User: The target is a phage tail assembly protein from Nitrobacteraceae: MTNQTTTFTPTEPIAYNDKTYPALTLHKMKAKDLVAADLVTGETRKSFAIIASMAGVPIGVVEDLDIDDFERLSEVAAPLMGKSARAAIKAAKEKTAE
The starting nanobody is: QVQLQESGGGLVQAGGSLRLSCAASGNISGIDLMGWYRQAPGKEREFVAGIDDDGQILYADSVKGRFTISRDNAKNTVYLQMNSLKPEDTAVYYCAVIRRDSGGPNDYTRYWGQGTQVTVSS

Co-folded model of the target and the binder:
Amino acid sequence: MTNQTTTFTPTEPIAYNDKTYPALTLHKMKAKDLVAADLVTGETRKSFAIIASMAGVPIGVVEDLDIDDFERLSEVAAPLMGKSARAAIKAAKEKTAE
Amino acid sequence: QVQLQESGGGLVQAGGSLRLSCAASGNISGIDLMGWYRQAPGKEREFVAGIDDDGQILYADSVKGRFTISRDNAKNTVYLQMNSLKPEDTAVYYCAVIRRDSGGPNDYTRYWGQGTQVTVSS
Repeated sequence: MTNQTTTFTPTEPIAYNDKTYPALTLHKMKAKDLVAADLVTGETRKSFAIIASMAGVPIGVVEDLDIDDFERLSEVAAPLMGKSARAAIKAAKEKTAE
Repeated sequence: QVQLQESGGGLVQAGGSLRLSCAASGNISGIDLMGWYRQAPGKEREFVAGIDDDGQILYADSVKGRFTISRDNAKNTVYLQMNSLKPEDTAVYYCAVIRRDSGGPNDYTRYWGQGTQVTVSS
């Protein structure tokens, strides 16, 4: 398998900590991205942490997305992840939507 | 199947230093990250430090500047130099290895050592 990246463009550029993120470029998940979840508390935040680490951005960038943009980001991220990480993110999305 | 052998724990006064080491053996191909977690009594296991096969390093905020992780790839061994130790660092320290498994290039399995006690007295 070749290395794989993909680009996600939010509906509006994300402003966070005096920086603007017009797009996020995600890389294939590595173990360090899984470990990012271990640095935060809360199941939803752990899912955000994995995706943020894959994009090389602070978790707050992902946390500031509206639900529709996060759903699209999750779909973009899924091919770059293993089965366990995809399942955990799907479960976290279902809890958030309630 | 990865076997982990930890050493270096013990009792030390606050402000002191300890060095932990952990050697991995067995099915070591596909090891991506080696590192350390810790668990204090009554608390959940938490990440401390990790170093991946590209040499990228992560630290928990609580140990940055005091702990240094390093890795000897030829020996499949990870080291944690712990300086300026505080009573709050008292915990069982677990060596951890995260290895790419056969489920796909993005699937990982965590392996744990048995743990080594670090006690920091005031």
Where do they meet?

Model: On the target's Lys28 to Leu39 and Leu80 to Lys83. The binder's CDR1 and CDR2 loops surround target Lys30 and Lys32, framework Tyr37 and Phe47 meet Asp38, Val35 and Leu39, and CDR3 spans both stretches. Numbering is sequential along each chain. Every structure and binding outcome here is computed rather than measured.

User: Does the binder's Asp32→Glu/Leu33→Tyr/Asp54→Asn variant hold on as well as the start?

Model: No, it is predicted to hold less well. Binder Asp32 and Asp54 form salt bridges with target Lys30, and Leu33 rests against Ala31, Lys32 and Val35. The variant cannot be placed reliably. Lost charge or added bulk could be responsible, so the start remains our template.

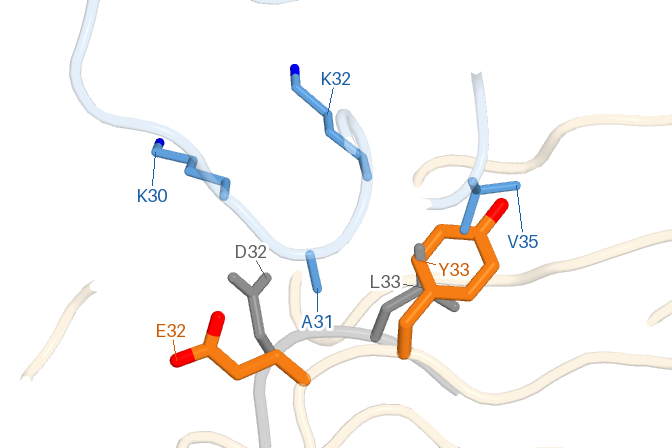
Leu33→Tyr and Asp32→Glu near target Lys30, Ala31, Lys32 and Val35, with old side chains gray, new ones orange and target residues blue. Here and below, any dashes link polar atoms that lie close in one sampled model; a bond that most other predictions lack is treated as absent in the text.

User: Is Tyr108→Glu worse at binding than the template?

Model: Yes, it is predicted to be worse. This CDR3 tyrosine lies against target Met29 through Ala31 and Leu34, hydrogen bonding to Met29's backbone. No dependable structure emerges for glutamate, whose charge probably suits this largely nonpolar patch poorly.

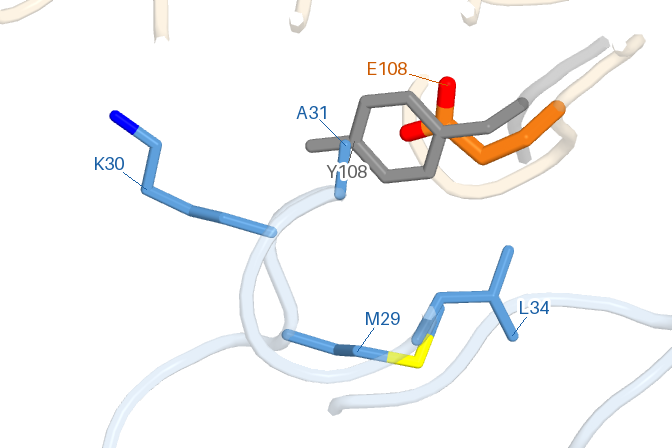
Tyr108→Glu beside target Met29, Lys30, Ala31 and Leu34.

User: Would Asp52→Val/Leu58→Gln/Asp107→Thr bind better or worse?

Model: Worse; predicted binding drops. In CDR2, Asp52 grazes target Lys30 and Lys32, and Leu58 grazes Lys32 and Val35. CDR3's Asp107 hydrogen bonds to the target's Lys83 backbone. The variant's placement is uncertain, and the mutations' effects cannot be separated.

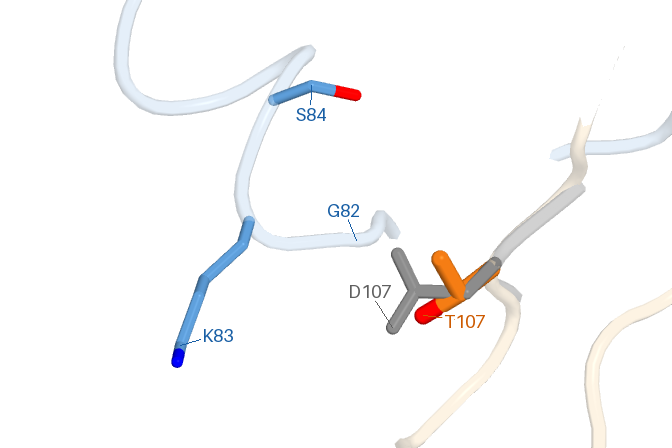
Asp107→Thr beside target Gly82, Lys83 and Ser84.

User: Does Asp107→Glu hold on as well as the template?

Model: Yes, and even better in the prediction. Glutamate keeps the bond to target Lys83 and adds hydrogen bonds to Ser84's backbone and side chain. Its extra reach seems to outweigh binder Asn106 losing contact with Lys28 and Gly82. This becomes the template.

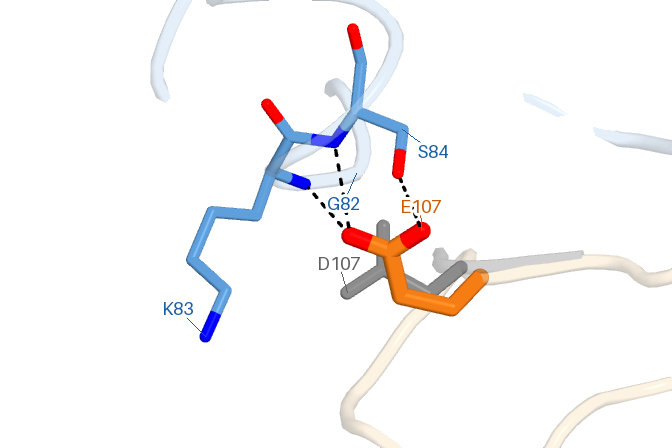
Asp107→Glu beside target Gly82, Lys83 and Ser84.

User: Is Leu33→Val/Glu107→Asp/Tyr108→Val worse at binding?

Model: Yes, far worse by the prediction, with no trustworthy structure. It undoes the glutamate gain and shrinks the side chains covering target Ala31, Leu34 and Val35, so all may fall short of their partners.

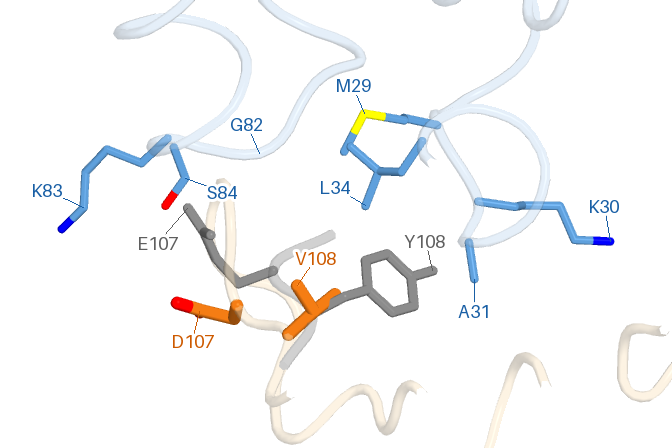
Tyr108→Val and Glu107→Asp, overlaid on the template's pose, near target Met29 to Ala31, Leu34 and Gly82 to Ser84.

User: Would Asn106→Glu/Tyr108→Trp/Arg110→Met bind better or worse?

Model: Much worse, the model predicts. In the template's CDR3, Asn106 hydrogen bonds to target Leu80's backbone, Tyr108 covers Ala31 and Leu34, and Arg110 pairs with Asp38. The variant finds no convincing fit. Methionine cannot form that salt bridge, though the other mutations may also matter.

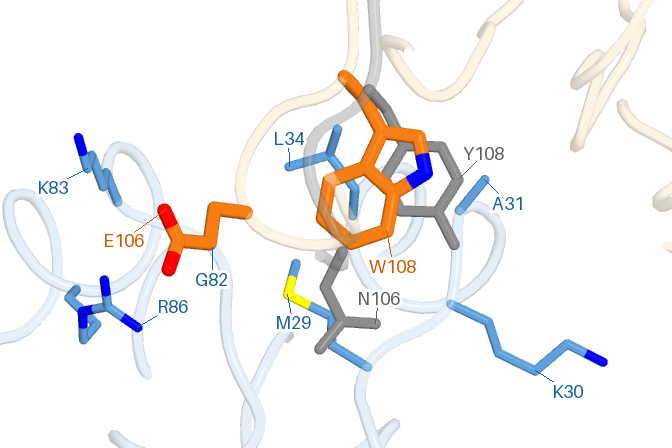
Tyr108→Trp and Asn106→Glu near target Met29 to Ala31, Leu34, Gly82 and Lys83.

User: Does Ile57→Thr hold on as well?

Model: Yes, about as well in the prediction. Neither side chain at this CDR2 position steadily touches the target, and neighboring Leu58 losing its contact with target Lys32 appears to cost little. The template keeps isoleucine.

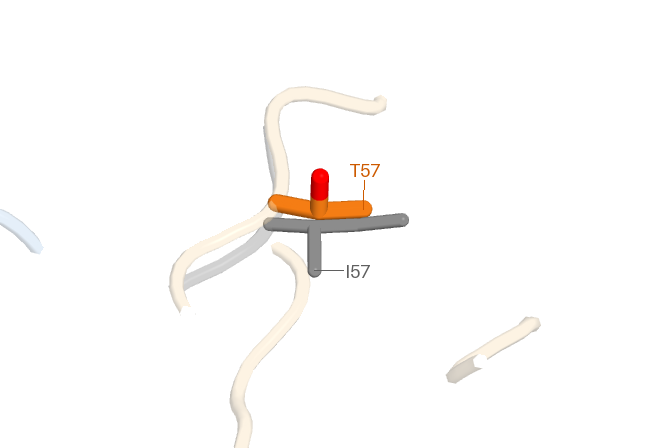
Ile57→Thr, with no target residue close enough to draw.

User: Is Asp52→Asn/Glu107→Phe/Arg110→Lys worse at binding?

Model: Yes, it is predicted to be far worse, and its position is unresolved. Phenylalanine cannot make glutamate's hydrogen bonds to target Lys83 and Ser84, a plausible cause. The variant also removes a charge near Lys32 and shortens Asp38's partner.

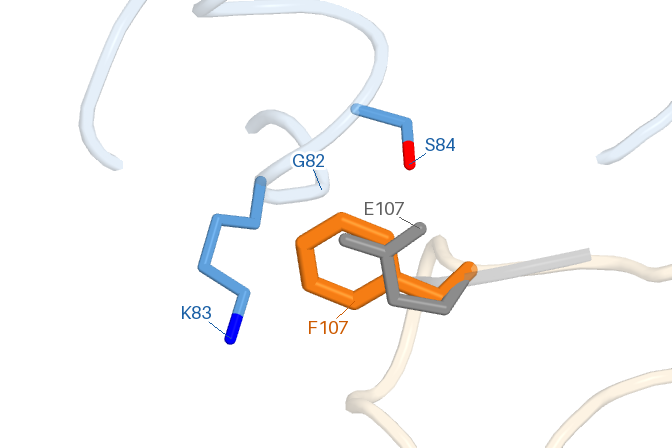
Glu107→Phe, overlaid on the template's pose, beside target Gly82, Lys83 and Ser84.

User: Would Tyr108→Leu bind better or worse?

Model: Neither; predicted binding is about the same. Leucine keeps target Lys30 and trades Ala31 and Leu34 for Met29. Binder Arg100 and Asn106 gain hydrogen bonds to the Met29 and Pro79 backbones, while Leu33 loses Lys32 and Val35. These shifts may cancel, so a ring seems dispensable here. The template keeps tyrosine.

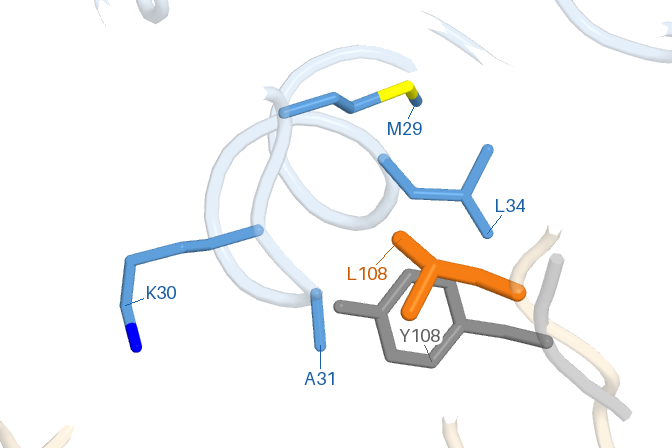
Tyr108→Leu beside target Met29, Lys30, Ala31 and Leu34.

User: Does Asp32→Tyr hold on as well?

Model: No, it is predicted to hold far less well. This CDR1 aspartate tucks against target Ala31 and hydrogen bonds to its backbone. With tyrosine, no reliable complex emerges, suggesting that this spot beside Lys30 suits a small acid better than a bulky ring.

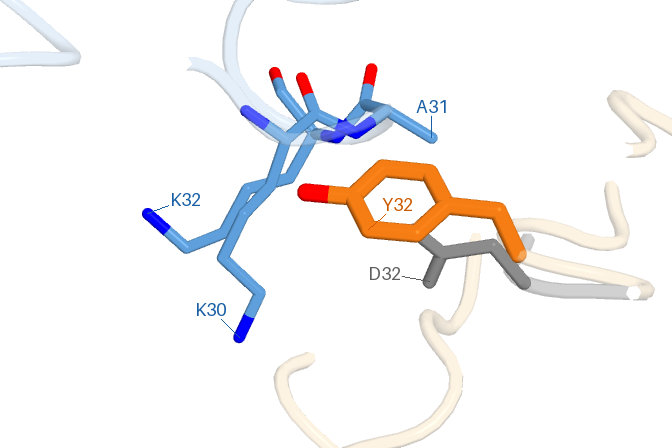
Asp32→Tyr, overlaid on the template's pose, beside target Lys30, Ala31 and Lys32.

User: Is Gln56→Leu/Ile98→Val/Asn106→Thr worse at binding?

Model: Yes, predicted binding is worse. Leu56 in CDR2 still touches target Lys32, and Val98 in CDR3 still touches Ala31. Thr106 swaps a hydrogen bond to Leu80's backbone for one to Gly82's and touches Lys28 and Met81, while Tyr108 loses Leu34. These contacts don't clearly explain the drop.

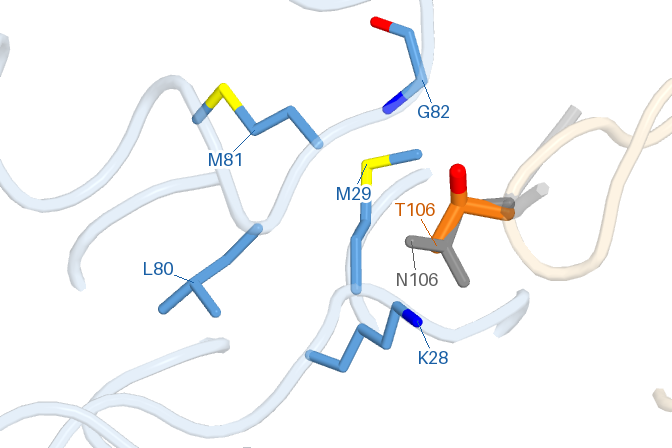
Asn106→Thr near target Lys28, Met29, Leu80, Met81 and Gly82.

User: Would Asn106→Arg bind better or worse?

Model: Better; predicted binding improves. Arginine keeps the hydrogen bond to target Leu80's backbone, adds one to Pro79's, and lies along Lys28, Met29, Leu80 and Met81. Its length and hydrogen-bonding tip probably help it bridge the site's two stretches. This is the new template.

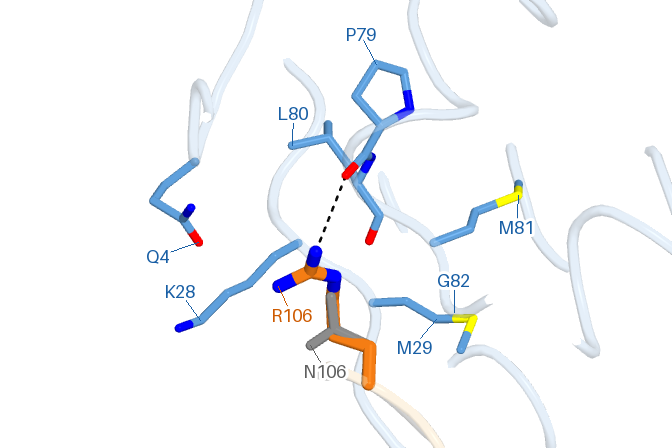
Asn106→Arg among target Lys28, Met29 and Pro79 to Gly82.

User: Does Leu33→Phe/Gln56→Ser/Ile98→Trp hold on as well?

Model: Yes, and the prediction is better still. Phe33 keeps target Lys32 and Val35 but gives up Ala31, Trp98 extends from Ala31 to Val35, and Ser56 adds a hydrogen bond to Lys32. Binder Leu58 now meets Val35, while Tyr108 loses Met29. Fuller hydrophobic cover of Val35 may help, though no mutation can be credited alone. All carry forward into the template.

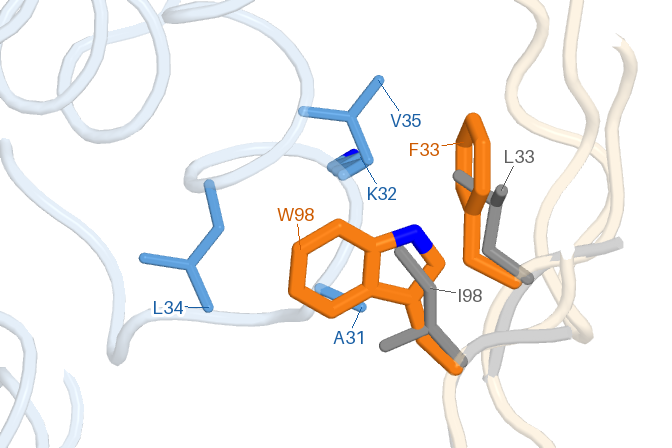
Leu33→Phe and Ile98→Trp beside target Ala31, Lys32, Leu34 and Val35.

User: Is Asp52→Pro/Leu58→Thr/Pro105→Arg worse at binding?

Model: Yes, far worse in the prediction. In the template, Asp52 now pairs with target Lys30, Leu58 leans on Val35, and CDR3's Pro105 only brushes Gly82. The variant lacks a dependable placement. Lost charge, lost nonpolar contact or loops reshaped by the proline changes could each contribute.

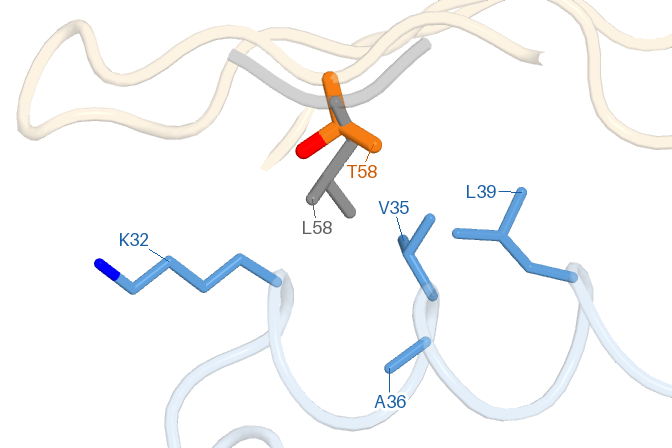
Leu58→Thr near target Lys32, Val35, Ala36 and Leu39.

User: Would Asp32→Tyr/Glu107→His/Tyr108→Phe bind better or worse?

Model: Much worse; predicted binding falls and no credible arrangement appears. It removes the acids that engage target Lys30, Ala31, Lys83 and Ser84. Asp32→Tyr alone is very costly in an earlier template, so this says little about histidine or phenylalanine.

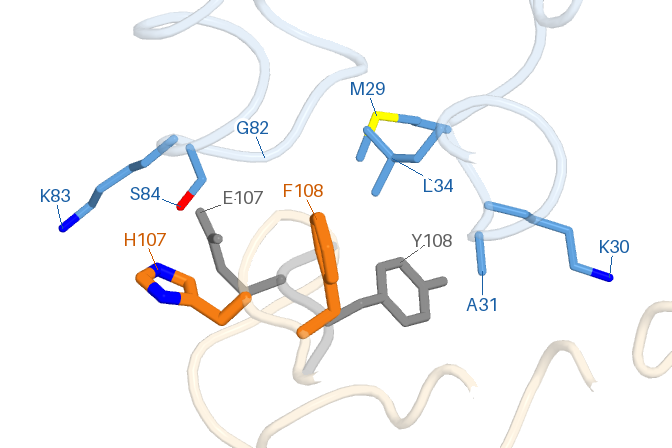
Tyr108→Phe and Glu107→His, overlaid on the template's pose, near target Met29 to Ala31, Leu34 and Gly82 to Ser84.

User: Does Asp53→Gly hold on as well?

Model: Yes, it is predicted to hold about as well. This CDR2 position loses its salt bridge to target Lys30 and makes no lasting contact. Binder Asp32, Asp52 and Asp54 also pair with that lysine in the template, which may explain the tolerance. Asp53 stays.

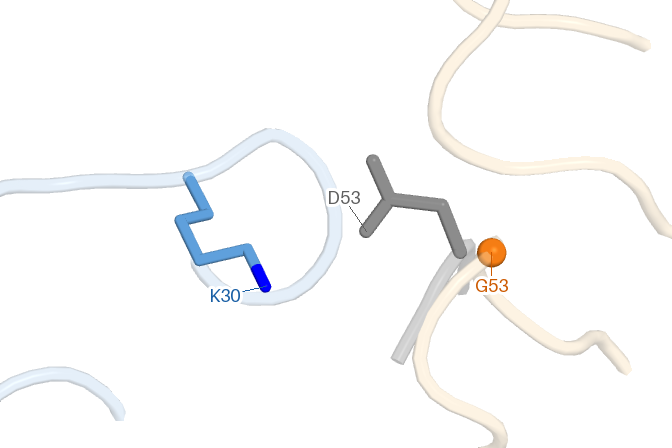
Asp53→Gly beside target Lys30.

User: Is Leu58→Gln worse at binding?

Model: Yes, it is predicted to be far worse. Leucine sits against target Val35, and the glutamine variant cannot be positioned with confidence. A polar amide probably suits that hydrophobic surface poorly, consistent with the earlier variants carrying glutamine or threonine here.

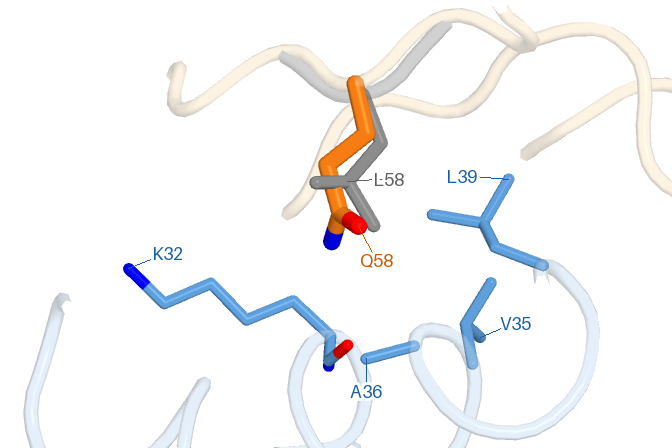
Leu58→Gln, overlaid on the template's pose, near target Lys32, Val35, Ala36 and Leu39.

User: Which design comes out best, and what does this target want?

Model: The template carrying Leu33→Phe/Gln56→Ser/Ile98→Trp/Asn106→Arg/Asp107→Glu is predicted to bind far better than the start, with moderate confidence in its interface. Its sequence is: QVQLQESGGGLVQAGGSLRLSCAASGNISGIDFMGWYRQAPGKEREFVAGIDDDGSILYADSVKGRFTISRDNAKNTVYLQMNSLKPEDTAVYYCAVWRRDSGGPREYTRYWGQGTQVTVSS

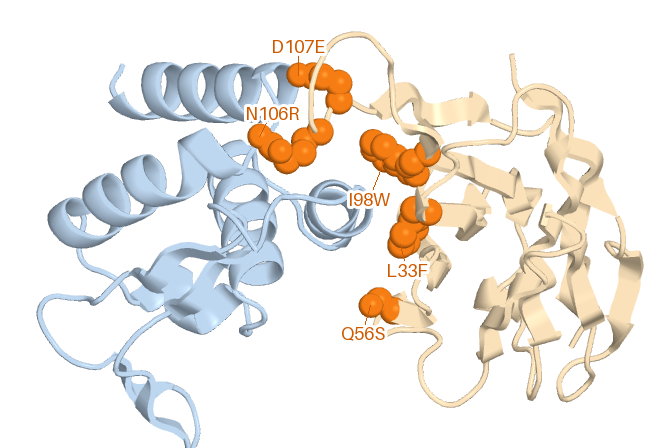
The whole final complex, with the target pale blue, the binder pale orange and side chains that differ from the start as orange spheres.

The predictions favor acids around target Lys30, especially binder Asp32, while Asp53 is dispensable. They favor hydrophobic cover of Ala31 and Val35, supplied by Leu58, Phe33 and Trp98, with the aromatics supported only as a set with Ser56.

In CDR3, they favor long hydrogen-bonding side chains: Arg106 for the target's Pro79 and Leu80 backbone, despite nearby Lys28's like charge, and Glu107 for Lys83 and Ser84. Position 108 accepts tyrosine or leucine. Binder Tyr37 and Arg110 hold target Asp38, and Phe47 covers Val35 and Leu39, though none is tested alone. The clearest things to avoid are a bulky ring at 32, a polar side chain at 58 and an acid at 108.